# Side-chain swaps in a minibinder against ribosomal protein S18-alanine N-acetyltransferase

Target sequence: MTTSRPSDRTNNGGDERVGPVIRPAERADLLAVVRIEDASFAQPWPYDAFERFLGEPGFLVATPADSDASVLGYIVSDSSVTYGRTLGHVKDIAVHPDRRGSGVGSALLRHSIAVLAARGAETIKLEVRRSNEGAKRLYRSFGFEPLRRVPGYYEDGEDAIIMLHKLE

Starting binder sequence: MEVDIEKVEEKSEEIFEEKLDELRELRLDDILDESGTKDIYVFLKYEGKSVDVPYHITKKENGEYEVDYKIKVDPIPPH

In silico complex, binder last:
């Protein structure tokens, strides 16, 4: 007998976690995506920037398990191939202000990394504000490590930290 | 708006040489993969644009190193 946990009988119907559904972004999501973007960044991307990413396997949205119409957050990632090697790039990630701290960002990031890896990425990069300790901590928990600082990267003059995650 | 490729190459080369100097202290042969190659990425901002410059280092059969690179400009600045 192999389980060290309570029997399935005691967990019948009670202990499943219901997390967000992560799926490819669709055109119908874009207005909600833009609203979250506008609430999240001082220099938000415009609608046509997101439209350009429709169809990218790494453009994902999070929705509640019981509603496909409500967008909890999104991630935009893509990849490029140079010298036969694939570099993934997480370009944008945001969570609806009312859902921050609920694991939506982690779910989006986990699924994005899996998509990029499945499509051959050997390394994934991202940029993060030098001052954003919470995001840096989250990214390190996914295996990203700081590579270098890029002075004055953001429009307000703040530096970016470039982080890499080497897969395998 | 078009970036000045020659200026980007100059900045990128400075960053790459700093990185290469650090690697030489750690022995360049130890960083190559099984095929005798290594990719080093230089990331920078130039005239408001994000620029990626992958360098590809190959150890040739005669023991010399060959370095190639490409310049990739991101049209939408990442967050």
């Amino acid at each position: 007998m192999t389980t060290s946990r309570p029997s399935d009988r005691t967990n019948n119907g009670g202990d499943e976690r219901v997390g967000p559904v992560i799926r490819p972004a669709e055109r119908a999501d874009l207005l909600a995506v833009v609203r979250i973007e506008d609430a999240s960044f001082a220099q938000p991307w415009p609608y046509d920037a997101f439209e350009r990413f429709l169809g990218e396997p790494g453009f994902l949205v999070a929705t509640p398990a019981d509603s496909d119409a409500s967008v909890l957050g999104y991630i935009v990632s893509d990849s490029s191939v140079t010298y036969g090697r694939t570099l993934g790039h997480v370009k944008d990630i945001a969570v609806h202000p009312d859902r921050r701290g609920s694991g939506v960002g982690s779910a989006l990031l986990r699924h994005s990394i899996a998509v990029l890896a499945a499509r051959g990425a050997e390394t994934i990069k991202l940029e993060v504000r030098r001052s954003n300790e919470g995001a840096k901590r989250l990214y390190r928990s996914f295996g990203f490590e700081p590579l270098r600082r890029v002075p004055g990267y953001y429009e307000d003059g703040e530096d970016a930290i470039i982080m890499l995650h080497k897969l395998e | 708006m078009e970036v000045d490729i020659e200026k980007v190459e100059e900045k990128s080369e400075e960053i790459f040489e700093e990185k290469l100097d650090e690697l030489r202290e750690l022995r360049l042969d130890d960083i190559l993969d099984e095929s005798g190659t290594k990719d080093i990425y230089v990331f920078l901002k130039y005239e408001g644009k994000s620029v990626d410059v992958p360098y590809h280092i190959t150890k040739k059969e005669n023991g010399e190193y060959e370095v190639d690179y490409k310049i990739k400009v991101d049209p939408i600045p990442p967050h």

All structures and outcomes here were computed, so each verdict rests on a prediction rather than an assay.

## Candidate 1: Y41→E and F43→A

Both swaps fell in the binder's first strand, where Y41 rested on target L87 and F43 lay against target L87, K125, L147 and I162. The pair was predicted to diminish binding, and the complex could not be modelled reliably. Removing both rings probably left this largely hydrophobic patch uncovered. The starting design remained the parent.

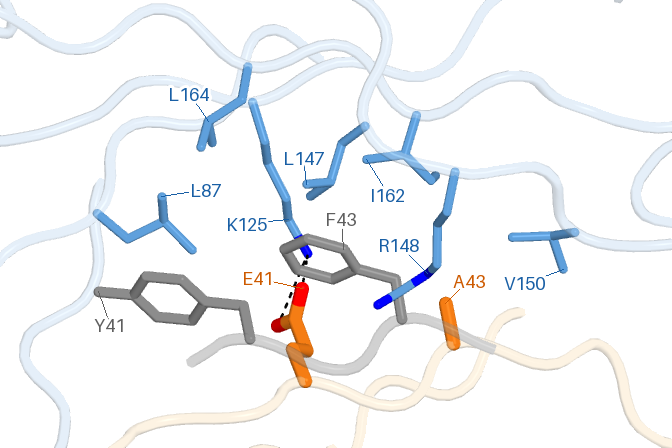
F43→A and Y41→E near target L87, K125, L147 and I162, with old side chains in gray, new ones in orange and target residues in blue. The close-ups each come from a single predicted structure, whose polar contacts are dashed; the description keeps to bonds found in a majority of the models.

## Candidate 2: Y41→M and H79→Y

Binder Y41 covered target L87. The binder's C-terminal H79 hydrogen-bonded to target E37, nestled against F41, W45 and D92, and made backbone hydrogen bonds with K91 and Y154. The predicted effect was strongly negative, and the parent stayed. No dependable pose emerged. Tyrosine may have been too long for the terminal pocket, though losing Y41 could also have mattered.

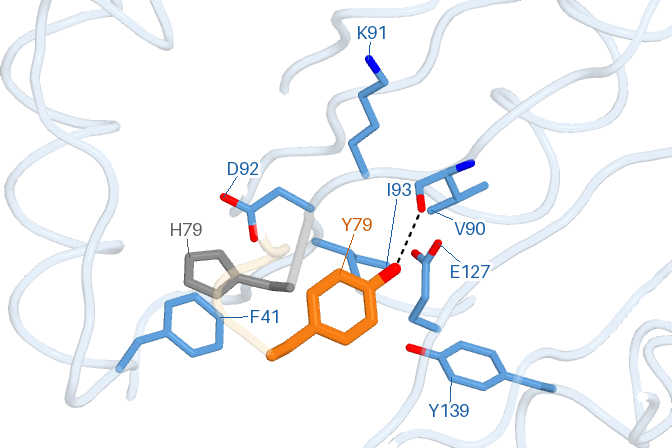
H79→Y among target F41, K91, D92 and E127.

## Candidate 3: F43→Y and L44→V

In the binder's first strand, F43 occupied the patch around target L147 and I162, while L44 only grazed target V150. This candidate came out far behind in the prediction and was dropped. Its placement was uncertain, but burying a hydroxyl among nonpolar groups could have been costly. The valine's share was unknown.

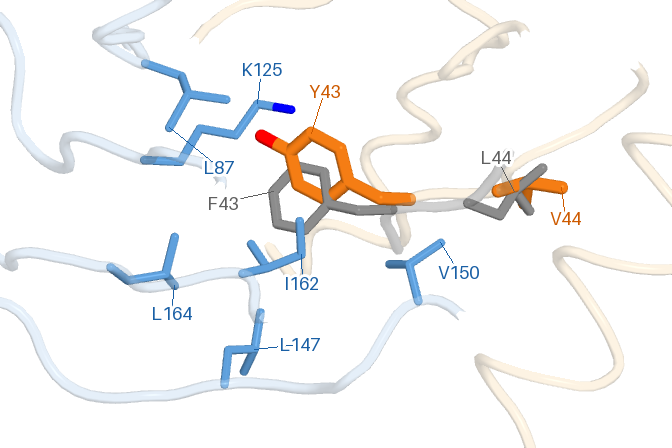
F43→Y and L44→V near target L87, L147, V150 and I162, with the variant laid onto the parent's pose.

## Candidate 4: F43→W and D68→Y

Binder F43 sat on the same patch, and D68, in the third strand, leaned on target Y83. These swaps were expected to reduce affinity and were not kept. The model found no convincing arrangement. Both side chains had grown, so crowding at either site was plausible.

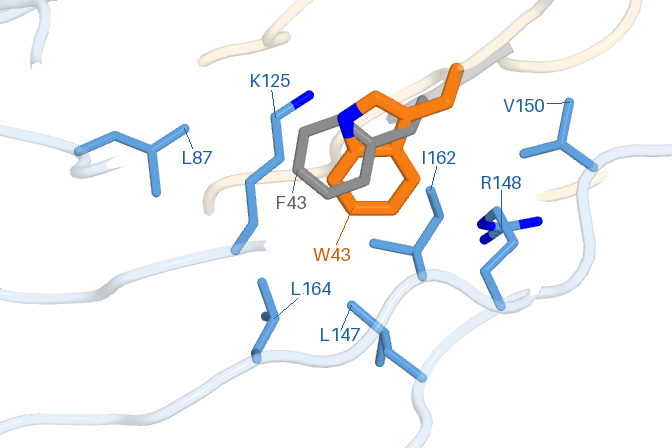
F43→W beside target L87, K125, L147 and I162.

## Candidate 5: K19→I and S35→Q

K19, in the binder's first helix, brushed target L147, and loop residue S35 had no lasting target contact. The pair was predicted to boost binding and became the parent. I19 settled against target R148, while Q35 stayed clear. Isoleucine may have suited the arginine's aliphatic stem better than a like-charged lysine, although it was not tried alone.

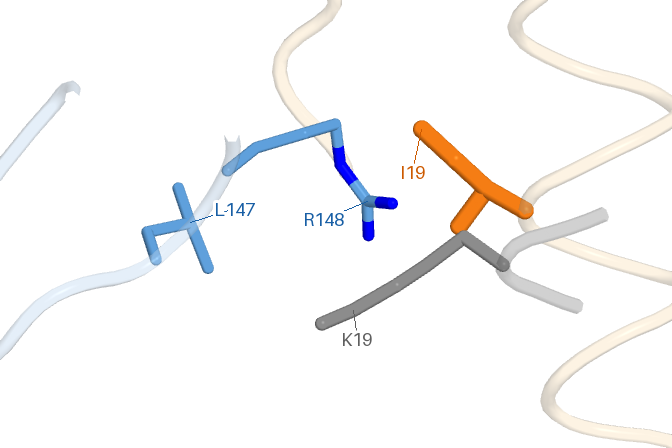
K19→I next to target L147 and R148.

## Candidate 6: I19→E and D33→G

Binder I19 lay along target R148, and loop residue D33 formed a salt bridge with target R85. The predicted effect was negative, leaving candidate 5 as the parent. E19 kept the contact with R148 and added a salt bridge, but G33 lost hold of R85. The new ion pair apparently did not offset the lost one, or glycine loosened the loop.

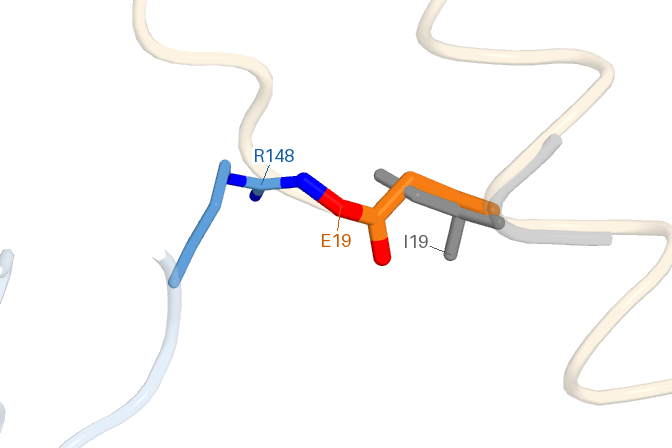
I19→E beside target R148.

## Candidate 7: H56→W and I76→Y

H56, in the binder's second strand, touched target Y83. I76, in its tail, fitted against target W45, A49 and R52. The swaps were predicted to be severely damaging and were discarded. With no trustworthy pose, the cause stayed open, though either larger ring might have overfilled its site.

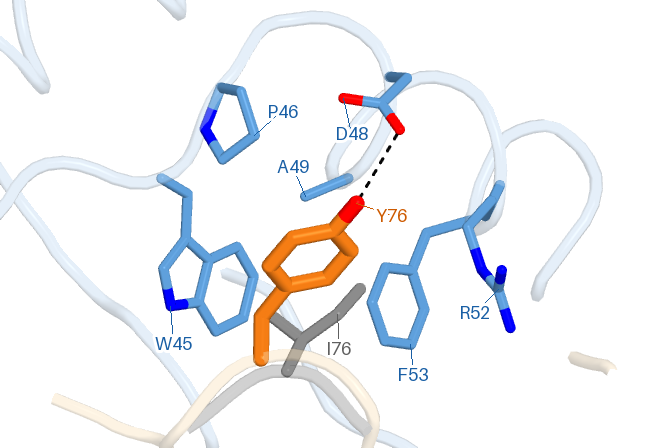
I76→Y near target W45, A49, R52 and F53.

## Candidate 8: H56→I and K72→N

Binder H56 rested on target Y83, and K72, in the third strand, hydrogen-bonded to target T82. The candidate fell behind the parent in the prediction and was set aside. I56 touched target Y83 and R85, but the shorter N72 scarcely reached T82. Binder Y69 and K70 lost their Y83 contacts, and the bridge from binder D33 to R85 broke. This suggested a shift along that edge which a new contact between binder D52 and target K125 could not repay.

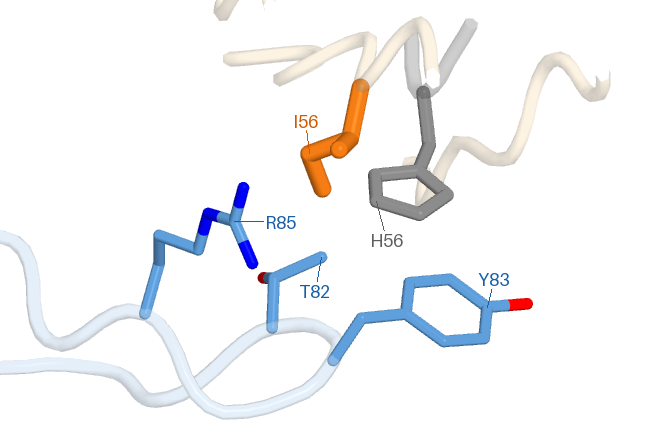
H56→I near target T82, Y83 and R85.

## Candidate 9: D39→L and F43→L

In the binder's first strand, D39 lay against target R85 and formed a salt bridge with it, while F43 contacted target K125, L147 and I162. The pair was expected to reduce affinity and was not adopted. L39 still touched R85, without the bridge. L43 kept I162 but moved toward target E127, V150 and Y153. Binder K45 gained a salt bridge with target E155, while binder K38 approached the like-charged target K166. Leucine may have anchored the strand less well than phenylalanine.

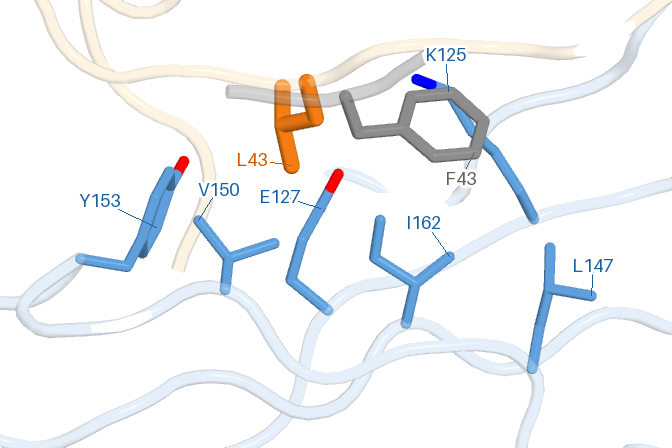
F43→L among target K125, E127, L147, V150, Y153 and I162.

## Candidate 10: D39→V and K45→G

Binder D39 paired with target R85. Further along the strand, K45 lay against target Y153 and hydrogen-bonded to its backbone. The swaps were predicted to be advantageous, and this candidate became the parent.

V39 touched R85 without a salt bridge, and G45 only skimmed target V150. Binder F43 gained target L164 and binder S50 hydrogen-bonded to target K125 and E127, although I19 left R148. Valine favors strands, and removing the lysine may have let the sheet settle closer, but neither swap was isolated.

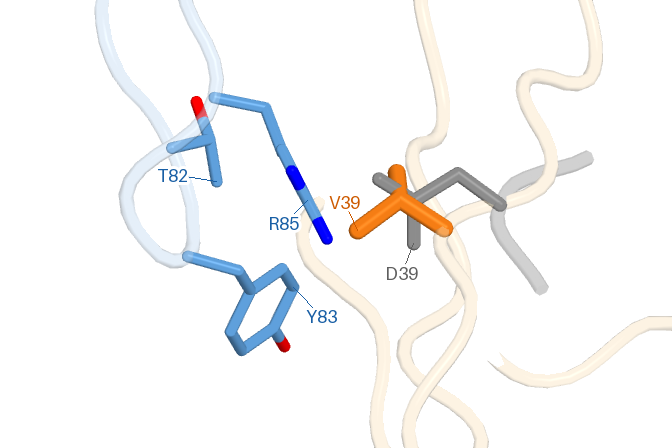
D39→V near target T82, Y83 and R85.

## Candidate 11: D33→Q and P75→Q

Binder D33 held its salt bridge to target R85, and P75, in the tail, lightly touched target R52. The prediction put this candidate far behind, so candidate 10 remained the parent. Neither glutamine found a steady partner. Binder K72 lost its hydrogen bond to target T82, though the F43 backbone gained one to target R148. Losing the charge, the proline's rigidity or both could have explained the drop.

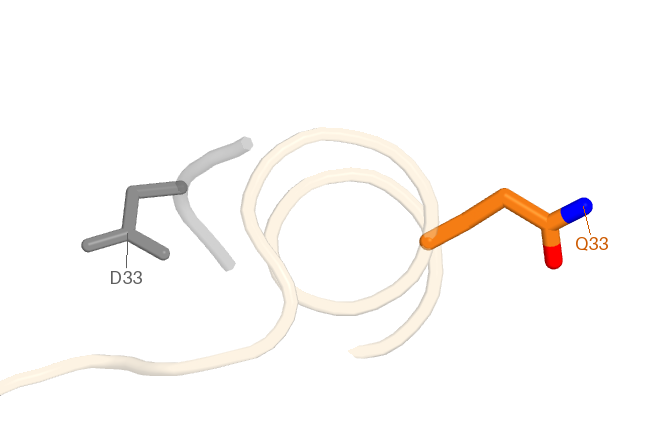
D33→Q, with the old binder laid onto the new pose and no target residue close enough to draw.

## Candidate 12: H56→S and D68→N

Binder H56 and D68 both touched target Y83 from neighboring strands. The swaps were predicted to be tolerated, with about no change, and the parent was retained. S56 and N68 still met Y83, and the binder's F43 backbone hydrogen-bonded to target R148. The Y83 contact seemed to need neither the histidine ring nor the negative charge.

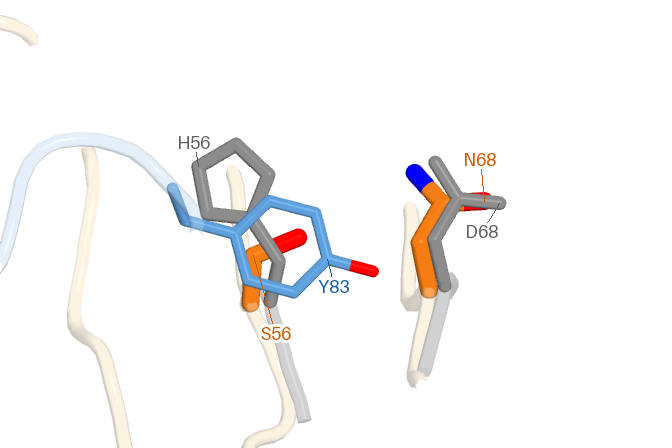
H56→S and D68→N beside target Y83.

## Candidate 13: P78→Q and H79→V

Binder P78 sat against target H89, K91 and E127, with a backbone hydrogen bond to Y153. H79 filled the pocket by target E37, F41, W45 and D92. This pair was predicted to diminish binding sharply and was rejected. No reliable complex was obtained. Valine could not supply a side-chain hydrogen bond to E37, and glutamine probably made the tail floppier.

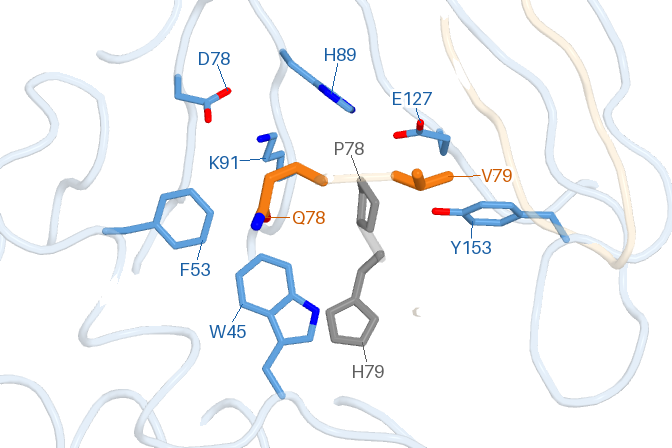
H79→V and P78→Q near target W45, H89, K91, E127 and Y153, with the variant laid onto the parent's pose.

## Candidate 14: E47→P and H56→R

E47, in the loop between the binder's first two strands, had no regular target partner, and H56 lay on target Y83. The swaps were expected to enhance affinity, giving a new parent. P47 met target G152, and R56 kept the Y83 contact. Binder G48 formed a backbone-to-backbone hydrogen bond with target Y153, and the F43 backbone bonded to target R148. Proline may have shaped the turn to fit the target's loop, though the arginine could also have contributed.

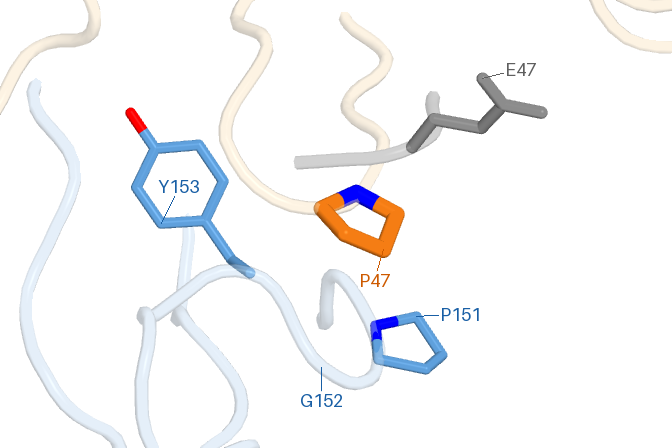
E47→P near target P151, G152 and Y153, with the old binder laid onto the new pose.

## Candidate 15: Y46→V and P54→T

Binder Y46, in the first strand, grazed target V150 and Y153. P54, in the second, rested on target T82 and Y83. The predicted effect was roughly neutral, so candidate 14 stayed the parent. Both new residues kept those contacts, probably because Y46 contributed little and threonine is near proline in size. Binder K72 traded its hydrogen bond to target T82 for contact with S80, and binder D74 bonded to target H89.

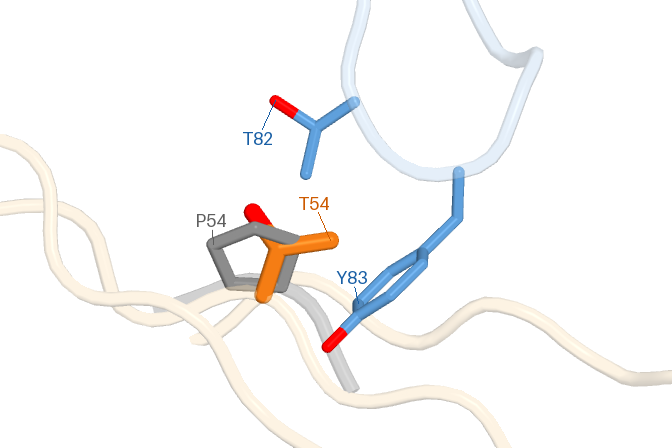
P54→T against target T82 and Y83.

## Candidate 16: K49→F and P54→Y

In the binder's second strand, K49 just reached target Y153, and P54 sat on target T82 and Y83. The predicted effect was heavily negative, and the swaps were abandoned. F49 remained peripheral, while Y54 extended to target L87. Binder Y41 gained a hydrogen bond to target K125, but F43 slid from target L87, K125 and L147 toward V150 and Y153. The bulky Y54 may have displaced the sheet from its hydrophobic seat.

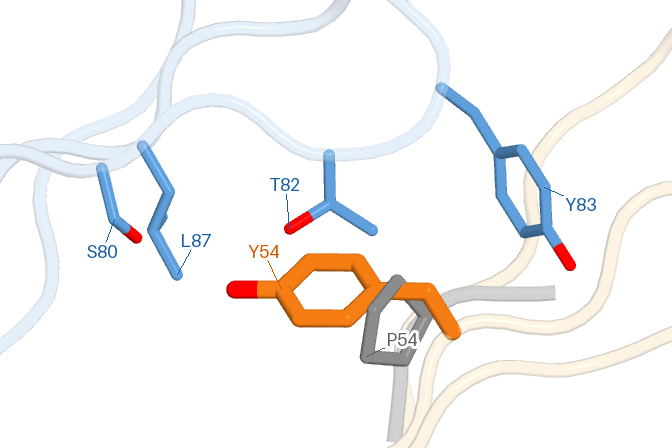
P54→Y among target S80, T82, Y83 and L87.

## Candidate 17: Y69→H and H79→N

Binder Y69, in the third strand, hydrogen-bonded to target Y83 through its backbone, and H79 occupied the pocket by target E37. Predicted binding was essentially unchanged, and the parent stood. H69 preserved the backbone bond. N79 lost target W45 but kept the pocket's other contacts, suggesting that a compact amide could replace the imidazole. Binder D52 gained contact with target K125, while P47 left target G152.

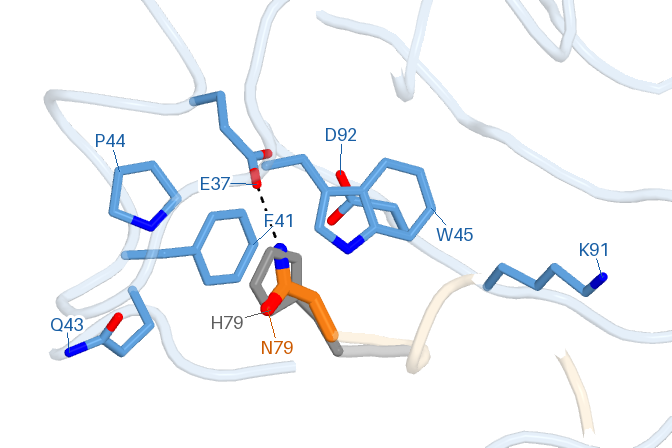
H79→N among target E37, F41, W45, K91 and D92.

## The final design

Candidate 14 was the best overall, carrying K19→I, S35→Q, D39→V, K45→G, E47→P and H56→R. It came out far ahead of the start in the prediction, with a confidently modelled interface.

Final binder sequence: MEVDIEKVEEKSEEIFEEILDELRELRLDDILDEQGTKVIYVFLGYPGKSVDVPYRITKKENGEYEVDYKIKVDPIPPH

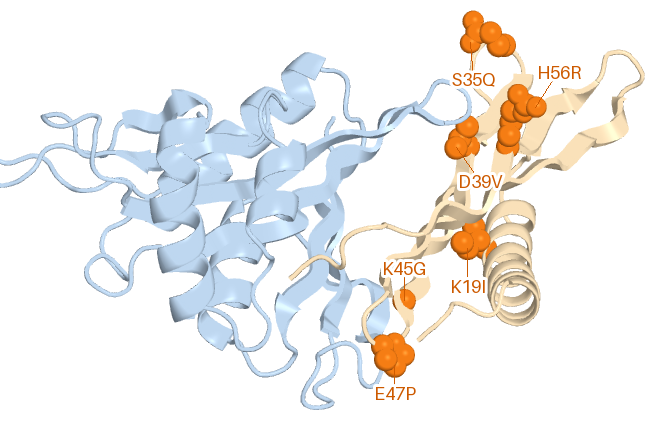
The whole final complex, with the target in pale blue, the binder in pale orange and side chains that differ from the start as orange spheres.

## What the predictions favored against this target

Because the swaps came in pairs, these preferences were inferences. The predictions favored phenylalanine at binder position 43, against target L87, K125, L147, I162 and L164, with binder Y41 beside it. Every candidate that altered either residue fell behind.

The binder's tail supplied another anchor, with I76 against target W45, A49, R52 and F53, and P78 against target H89, K91 and E127. Position 79 suited histidine or asparagine, compact side chains able to hydrogen-bond to target E37. Candidates with tyrosine or valine there, or without P75, I76 or P78, had far weaker predicted binding.

The predictions also favored keeping binder D33 paired with target R85 and binder K72 within reach of target T82, whereas the salt bridge at position 39 was dispensable. Binder G45 and P47 accompanied predicted gains near target G152 and Y153. Beside target Y83, binder position 54 accepted proline or threonine, and position 56 accepted histidine, serine or arginine. Large aromatic replacements at those two positions appeared only in candidates predicted to bind much worse.